Student: The target is a STAS domain-containing protein from Georgenia.

Target sequence: MMPTGQTARSRHEAGAVALLTTEGAVRLVLSGPIDQLCAADVDAAVGEAVASGLPVEVDTRHVTFMDTAGVAALQSLTAAFPLRATFVTPTDLVRFLLQVTHLDESVEIAPET

Starting nanobody: EVQLVESGGGLVQAGGSLRLFCAASGFTLSNADIAWLRQAPGKRREWVALILHLDRTLYADSVKDRFTISRDNAKNTVSLQMNSLKPEDTAIYFCARRGPSGRILWGQGTQVTVSS

The predicted pose of the binder on its target:
């Protein structure tokens, strides 16, 4: 991690995506800055979630910011699943993005279970 | 009272340019997440540009490379520069701010009419 913060080469500021299997569902956990540096990882995780054939829960509570790649990832994510994905306790930022893109019409929003 | 007010709309010929402004009263726009959306006759309101915190910008494919969203903290405004306008861009343009708990604060809208 660079001591001067994320504006350096961003080697330690990249966002992350994790795919967790829960009882009867897959949880896609996004954390940190969701931007171009993690876009391929997000695409791969979405592909795995689709391949599982299970219901998908999306957890964005640890997302620190999004840029154009992050919004594109949300659009791709919501389009990829044959069943509506469920956003668990989305932040106000994620809710805003879902609403202005009309993606909120293609997903469910739930409090944490 | 908090408000968003759009201005700068009007009639313009195809190929022309227009600049819209979104001004805030009762709050600051300096770190706010702001969207420009438009609603053409008979269609649903659609987003065209976003400016998020840290001035990250996003554009819908239909306006990419023609429209530019920007923030002016000194004037407490967000603007939309629209170049190479087409008749399809004719719409009422709204600015919107992210509010708490998923609520959105909307402006009243400004009409843009692009004639051929």
């Amino acid at each position: 991690m660079m001591p001067t913060g994320q504006t350096a080469r961003s080697r330690h500021e990249a966002g992350a995506v994790a795919l967790l299997t829960t009882e009867g569902a897959v949880r896609l956990v996004l954390s940190g800055p969701i931007d171009q540096l993690c876009a391929a990882d997000v695409d791969a995780a979405v592909g795995e979630a689709v391949a599982s054939g299970l219901p998908v829960e999306v957890d964005t509570r640890h997302v620190t910011f999004m840029d154009t790649a992050g919004v594109a990832a949300l659009q791709s994510l919501t389009a990829a699943f044959p069943l509506r994905a469920t956003f668990v306790t989305p932040t106000d930022l994620v809710r805003f993005l879902l609403q202005v893109t009309h993606l909120d019409e293609s997903v469910e929003i739930a409090p944490e279970t | 009272e908090v408000q968003l007010v759009e201005s700068g709309g009007g009639l313009v010929q195809a190929g022309g340019s227009l600049r819209l402004f979104c001004a805030a009263s009762g709050f600051t726009l300096s770190n706010a997440d702001i969207a420009w959306l438009r609603q053409a006759p008979g269609k649903r309101r659609e987003w065209v540009a976003l400016i998020l915190h840290l001035d990250r910008t996003l554009y819908a494919d239909s306006v990419k490379d023609r429209f530019t969203i920007s923030r002016d903290n000194a004037k407490n405004t967000v603007s939309l520069q629209m170049n190479s306008l087409k008749p399809e861009d004719t719409a009422i343009y709204f600015c919107a701010r992210r509010g708490p708990s998923g609520r959105i604060l909307w402006g009243q809208g400004t009409q843009v009419t692009v004639s051929s």

Tutor: All structures and outcomes here are computed predictions, and real binding may differ.

Student: Numbering straight along each chain, the binder's R56 in CDR2 rests on the target's F65. Is the R56N mutant predicted to bind less well than the starting design?

Tutor: No, better, so it becomes the template. N56 lies against the target's D67, and the binder's L54 reaches F65, though its L58 leaves D67. A short polar side chain probably fits this target loop more easily.

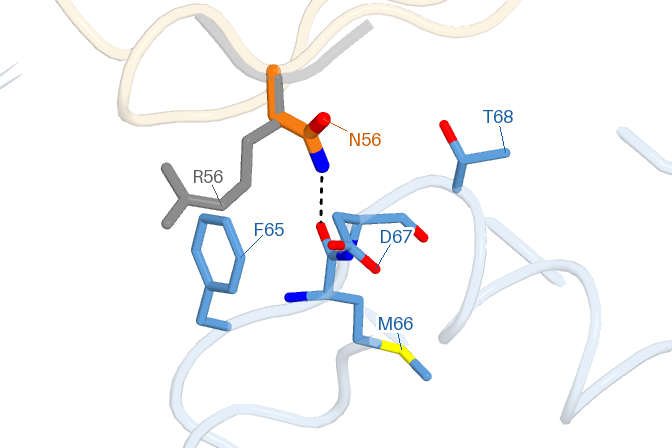
R56N beside the target's F65, M66, D67 and T68, with the old side chain gray, the new one orange and target residues blue. The close-ups each come from a single predicted structure, whose polar contacts are dashed; the description keeps to bonds found in a majority of the models.

Student: The binder's R103, in CDR3, has no steady target contact. Does R103G lose or gain predicted affinity?

Tutor: Neither, so the template keeps R103. Glycine makes no steady contact either, and although some contacts shift elsewhere, this side chain seems to contribute little.

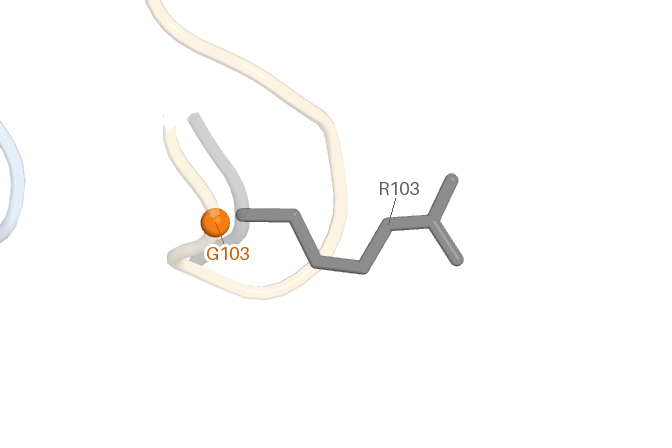
R103G, with no target residue close enough to show.

Student: In CDR1, the binder's D33 touches the target's F96. True or false: D33Y would outperform the template.

Tutor: True, by prediction, and it is carried forward. Y33 covers the target's D92, L93 and F96, and the binder's L52 gains contact with L93 and F96. The benefit could come from added packing or from removing a negative charge near D92.

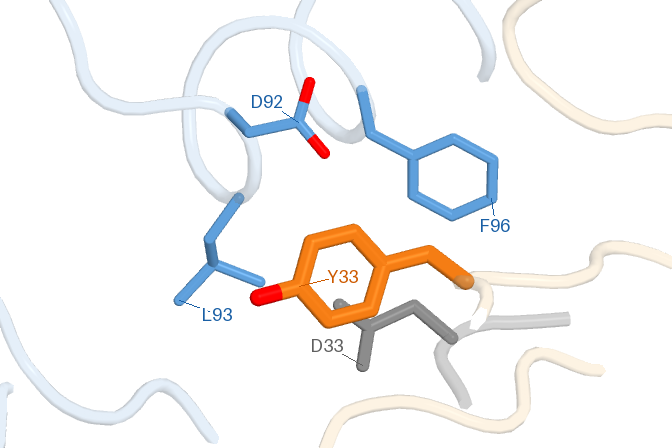
D33Y with the target's D92, L93 and F96.

Student: In this template, the binder's N56 touches the target's F65 and hydrogen-bonds to the M66 backbone. Is N56M expected to bind less well?

Tutor: Yes, less well. Methionine keeps the F65 contact but loses the hydrogen bond, and the binder's H53 comes off F65. Asparagine's amide probably matters here, so it stays.

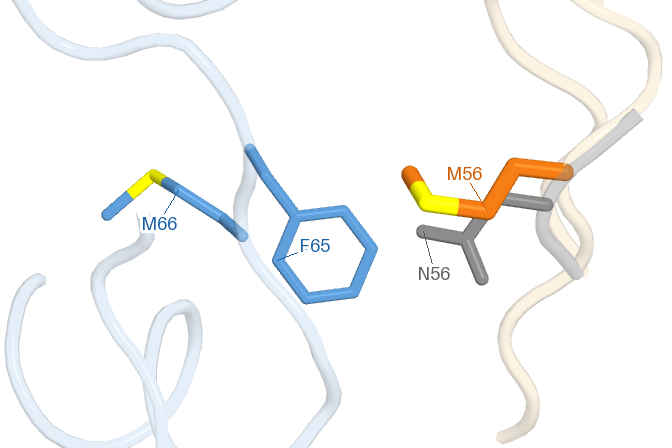
N56M with the target's F65 and M66.

Student: The binder's L50, in CDR2, only grazes the target's F96, L97 and V100. Would L50F lose or gain affinity?

Tutor: It loses a great deal of predicted affinity. The ring meets all three, plus T101, but the binder's L52 leaves F96, and its H53 and N56 lose their hydrogen bonds to the target backbone. The extra bulk likely pushes CDR2 out of place.

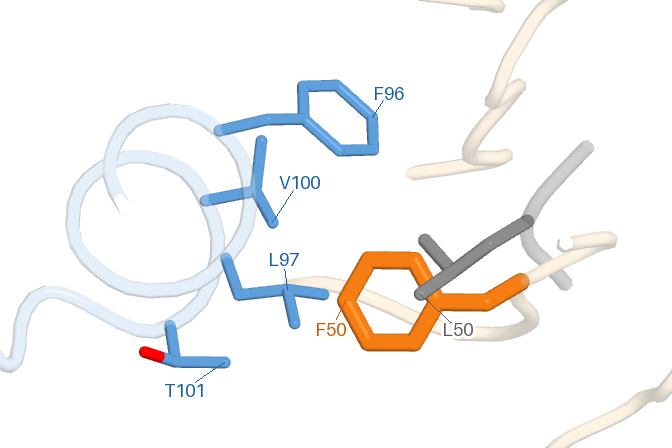
L50F with the target's F96, L97, V100 and T101.

Student: In CDR3, the binder's R98 forms a salt bridge with the target's D92, hydrogen-bonds to Q99, and lies against F96 and the similarly charged R95. True or false: R98F would beat the template.

Tutor: False, it is predicted to do far worse. No reliable binding arrangement emerges, so its contacts are uncertain. Phenylalanine can supply neither the salt bridge nor the hydrogen bond, which may be why.

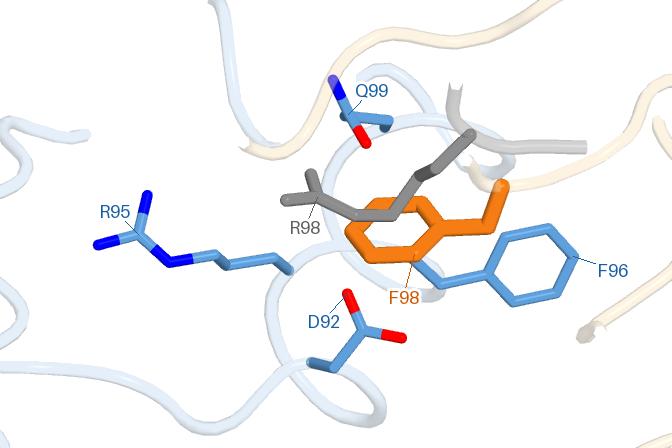
R98F laid onto the template's pose, with the target's D92, R95, F96 and Q99.

Student: Also in CDR3, the binder's I104 sits against the target's F96 and Q99. Does I104L weaken predicted binding?

Tutor: No, it strengthens it, and L104 joins the template. It keeps both contacts and adds the target's V100, which the binder's W47 and L50 now also pack against. Branching farther from the backbone seems to let leucine complete this hydrophobic cluster.

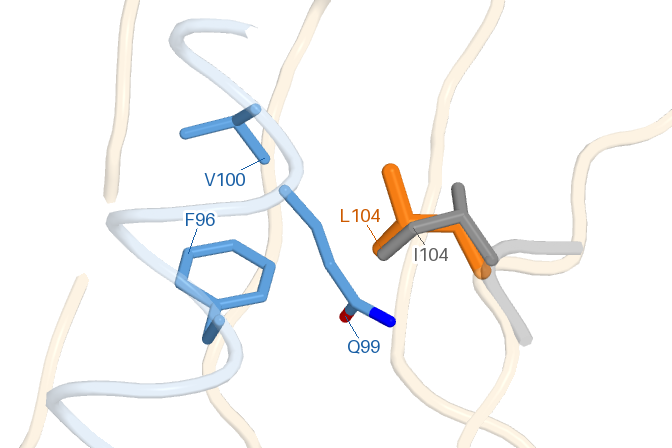
I104L with the target's F96, Q99 and V100.

Student: The binder's Y33 spans the target's D92, L93 and F96. Does Y33N lose or gain affinity?

Tutor: It gains in the prediction and becomes the template. N33 touches only F96, but the binder's L37 now reaches V100, its H53 reaches L93, and its L54 reaches F65. A small neutral residue may let the neighbors settle closer. Tyrosine's earlier advantage therefore probably owed more to removing aspartate's charge than to the ring.

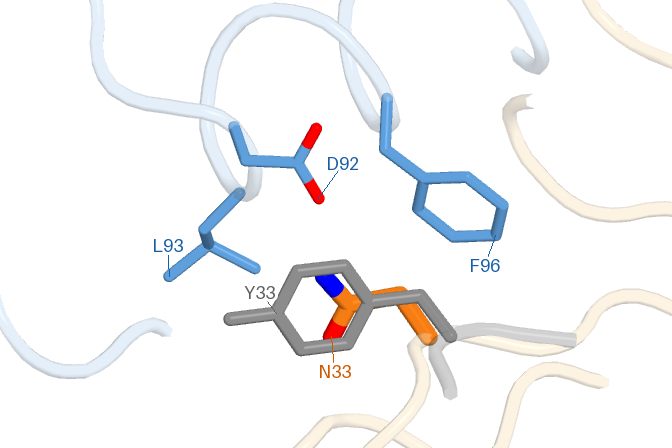
Y33N with the target's D92, L93 and F96.

Student: The binder's R98 still has its polar links to the target's D92 and Q99. True or false: R98M would outperform the template.

Tutor: False, it is expected to underperform. Methionine lies along the target's R95, F96 and Q99, and the binder's L104 gains a backbone hydrogen bond to Q99, but arginine's polar links are gone. A flexible chain apparently replaces the packing without making up for the charged tip.

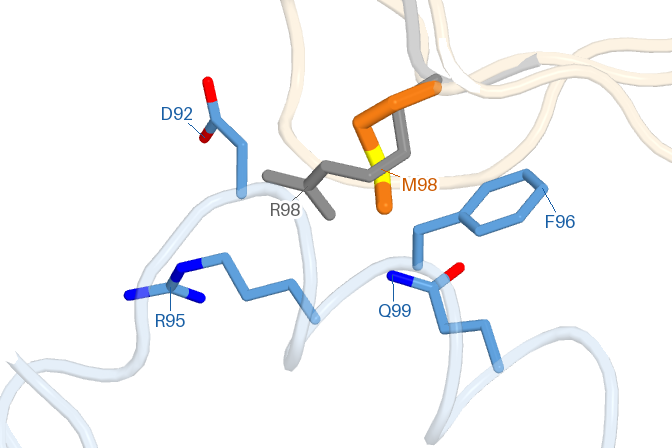
R98M with the target's D92, R95, F96 and Q99.

Student: The binder's N33 touches just the target's F96. Is N33R predicted to bind less well?

Tutor: Yes. Arginine forms a salt bridge with the target's D92 and touches L93 and F96, yet the binder's H53, L54 and L58 lose contacts with L93, F65 and V71, respectively. Its length may unsettle CDR2, and D92 already has a partner in the binder's R98.

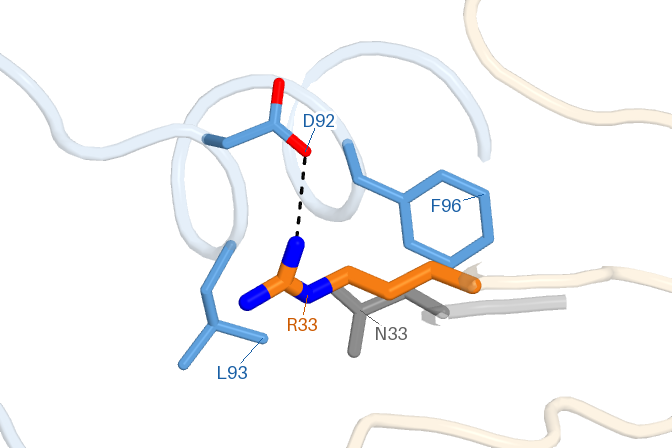
N33R with the target's D92, L93 and F96.

Student: What about R98W, replacing the binder arginine that bridges the target's D92 and Q99? Is affinity lost or gained?

Tutor: Much of the predicted affinity is lost. The binder shifts on the target, with W98 lying on L93 and contacts to V100 and F65 dropping away. As with phenylalanine, a rigid ring seems unable to do the work of a long, charged chain.

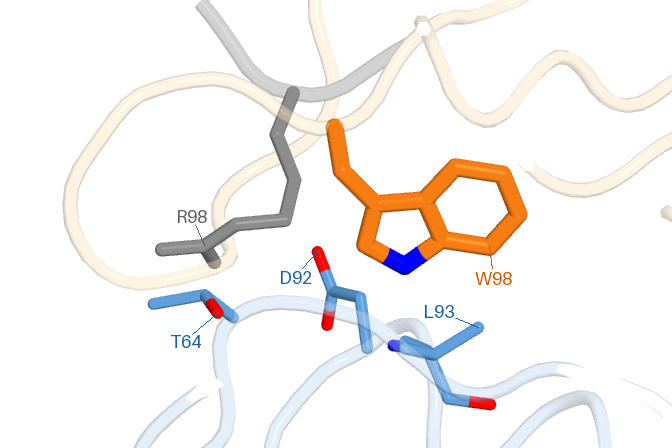
R98W with the target's T64, D92 and L93, the old binder laid onto the new pose.

Student: The binder's N56 meets the target's F65 and the M66 backbone. True or false: N56Y would improve on the template.

Tutor: False, the prediction is worse. Tyrosine touches F65 and D67 but loses the bond to M66, while the binder's L50, H53 and L54 each lose a contact. Like methionine, it suggests that a larger surface cannot replace a well-placed amide.

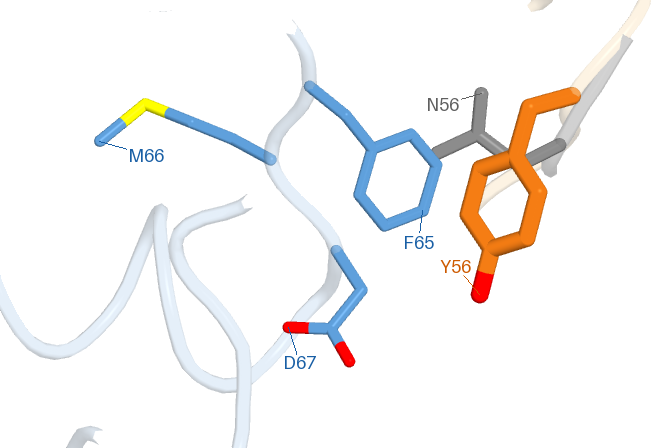
N56Y with the target's F65, M66 and D67.

Student: The binder's A96, at the base of CDR3, just brushes the target's F96. Does A96K bind less well in the prediction?

Tutor: Yes, far less well. Lysine hardly reaches F96 either, while the binder's L37 and W47 lose the target's V100, and its R44 loses a hydrogen bond to H102. Direct contacts explain little here, but a long, charged chain may disturb the binder's own packing.

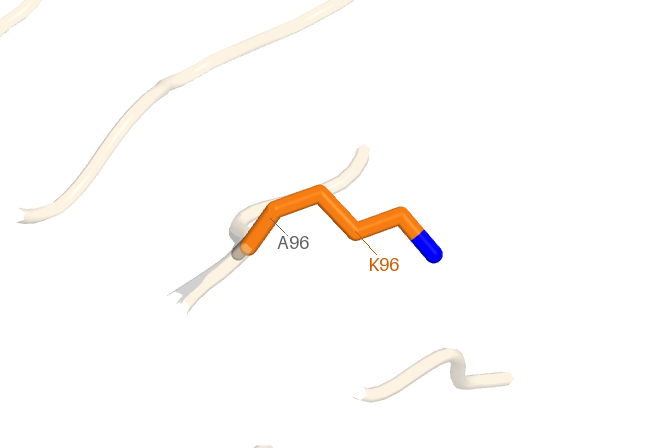
A96K, with no target residue close enough to show.

Student: In CDR2, the binder's L52 rests on the target's L93 and F96. Would L52K lose or gain affinity?

Tutor: It is predicted to lose heavily. Lysine keeps L93 and hydrogen-bonds to the target's M66 backbone, but gives up F96, and the binder's L50, H53 and L54 lose contacts too. A charge is probably costly in this hydrophobic spot.

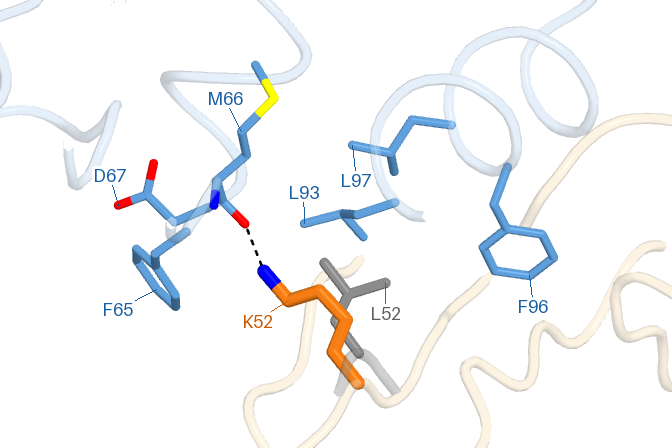
L52K with the target's F65, M66, D67, L93, F96 and L97.

Student: True or false: L52T, replacing that same leucine on the target's L93 and F96, would outperform the template.

Tutor: False, it is expected to bind more weakly, though the drop is smaller than with lysine. Threonine touches only L93, and the same binder neighbors lose contacts. It is likely too short and polar to fill the space.

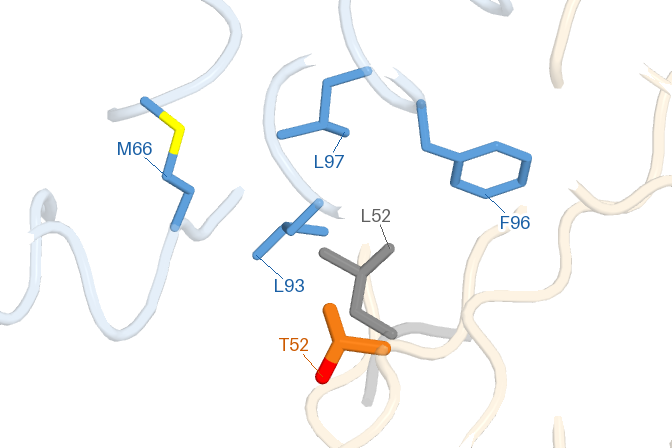
L52T with the target's M66, L93, F96 and L97.

Student: And does L52Y, putting a ring where leucine meets the target's L93 and F96, bind less well?

Tutor: Yes, far less well by prediction. Tyrosine touches the target's F65 and L93 and bonds to the M66 backbone, and the binder's N33 gains a hydrogen bond to D92. But position 52 again loses F96, and the same neighbors lose contacts. Leucine's shape seems to matter more than added hydrogen bonds.

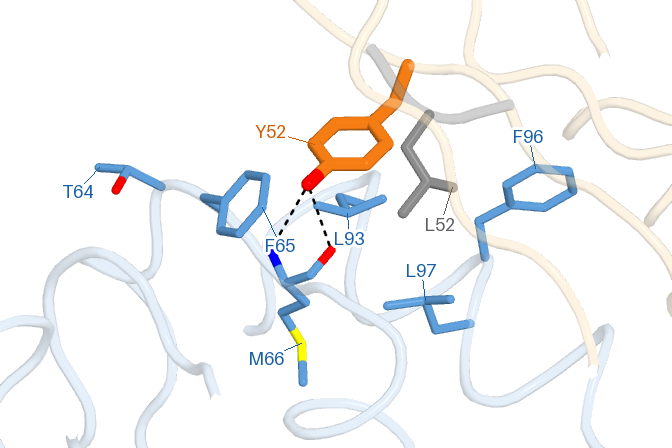
L52Y with the target's T64, F65, M66, L93, F96 and L97.

Student: Which design is best overall?

Tutor: The template carrying the substitutions D33N/R56N/I104L. It is predicted to bind far better than the starting nanobody, with a confidently modelled interface.

Final sequence: EVQLVESGGGLVQAGGSLRLFCAASGFTLSNANIAWLRQAPGKRREWVALILHLDNTLYADSVKDRFTISRDNAKNTVSLQMNSLKPEDTAIYFCARRGPSGRLLWGQGTQVTVSS

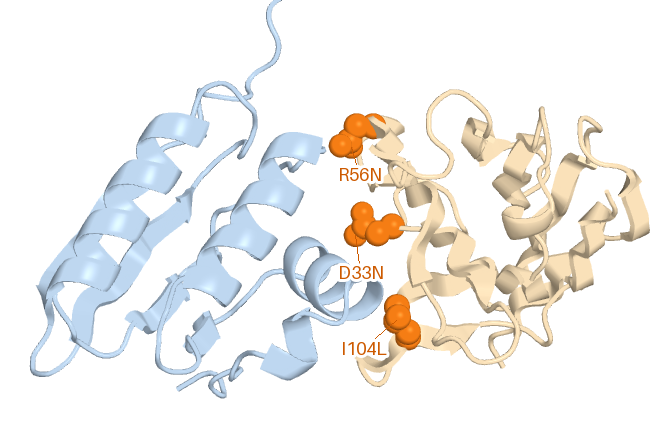
The final complex, with the target pale blue, the binder pale orange and side chains that differ from the start as orange spheres.

Student: So what does this target want from a binder?

Tutor: The predictions favor closely fitted hydrophobic side chains over its helical L93, F96 and V100. The binder's leucines at 50, 52 and 104 supply these, helped by A35, L37 and W47.

Around that patch, they favor arginine at binder position 98 for the target's D92 and Q99, a small neutral residue at 33, and asparagine at 56 for the M66 backbone. The binder's R44 also engages the target's H102 and E105, and its H53, L54 and L58 line the stretch from T64 to V71, though none of those four was substituted.

They disfavor rings at binder positions 50, 52 and 98, lysine at 52 or 96, threonine at 52, methionine at 98, arginine at 33 and longer side chains at 56. A new contact tends not to help when it costs the neighboring residues theirs.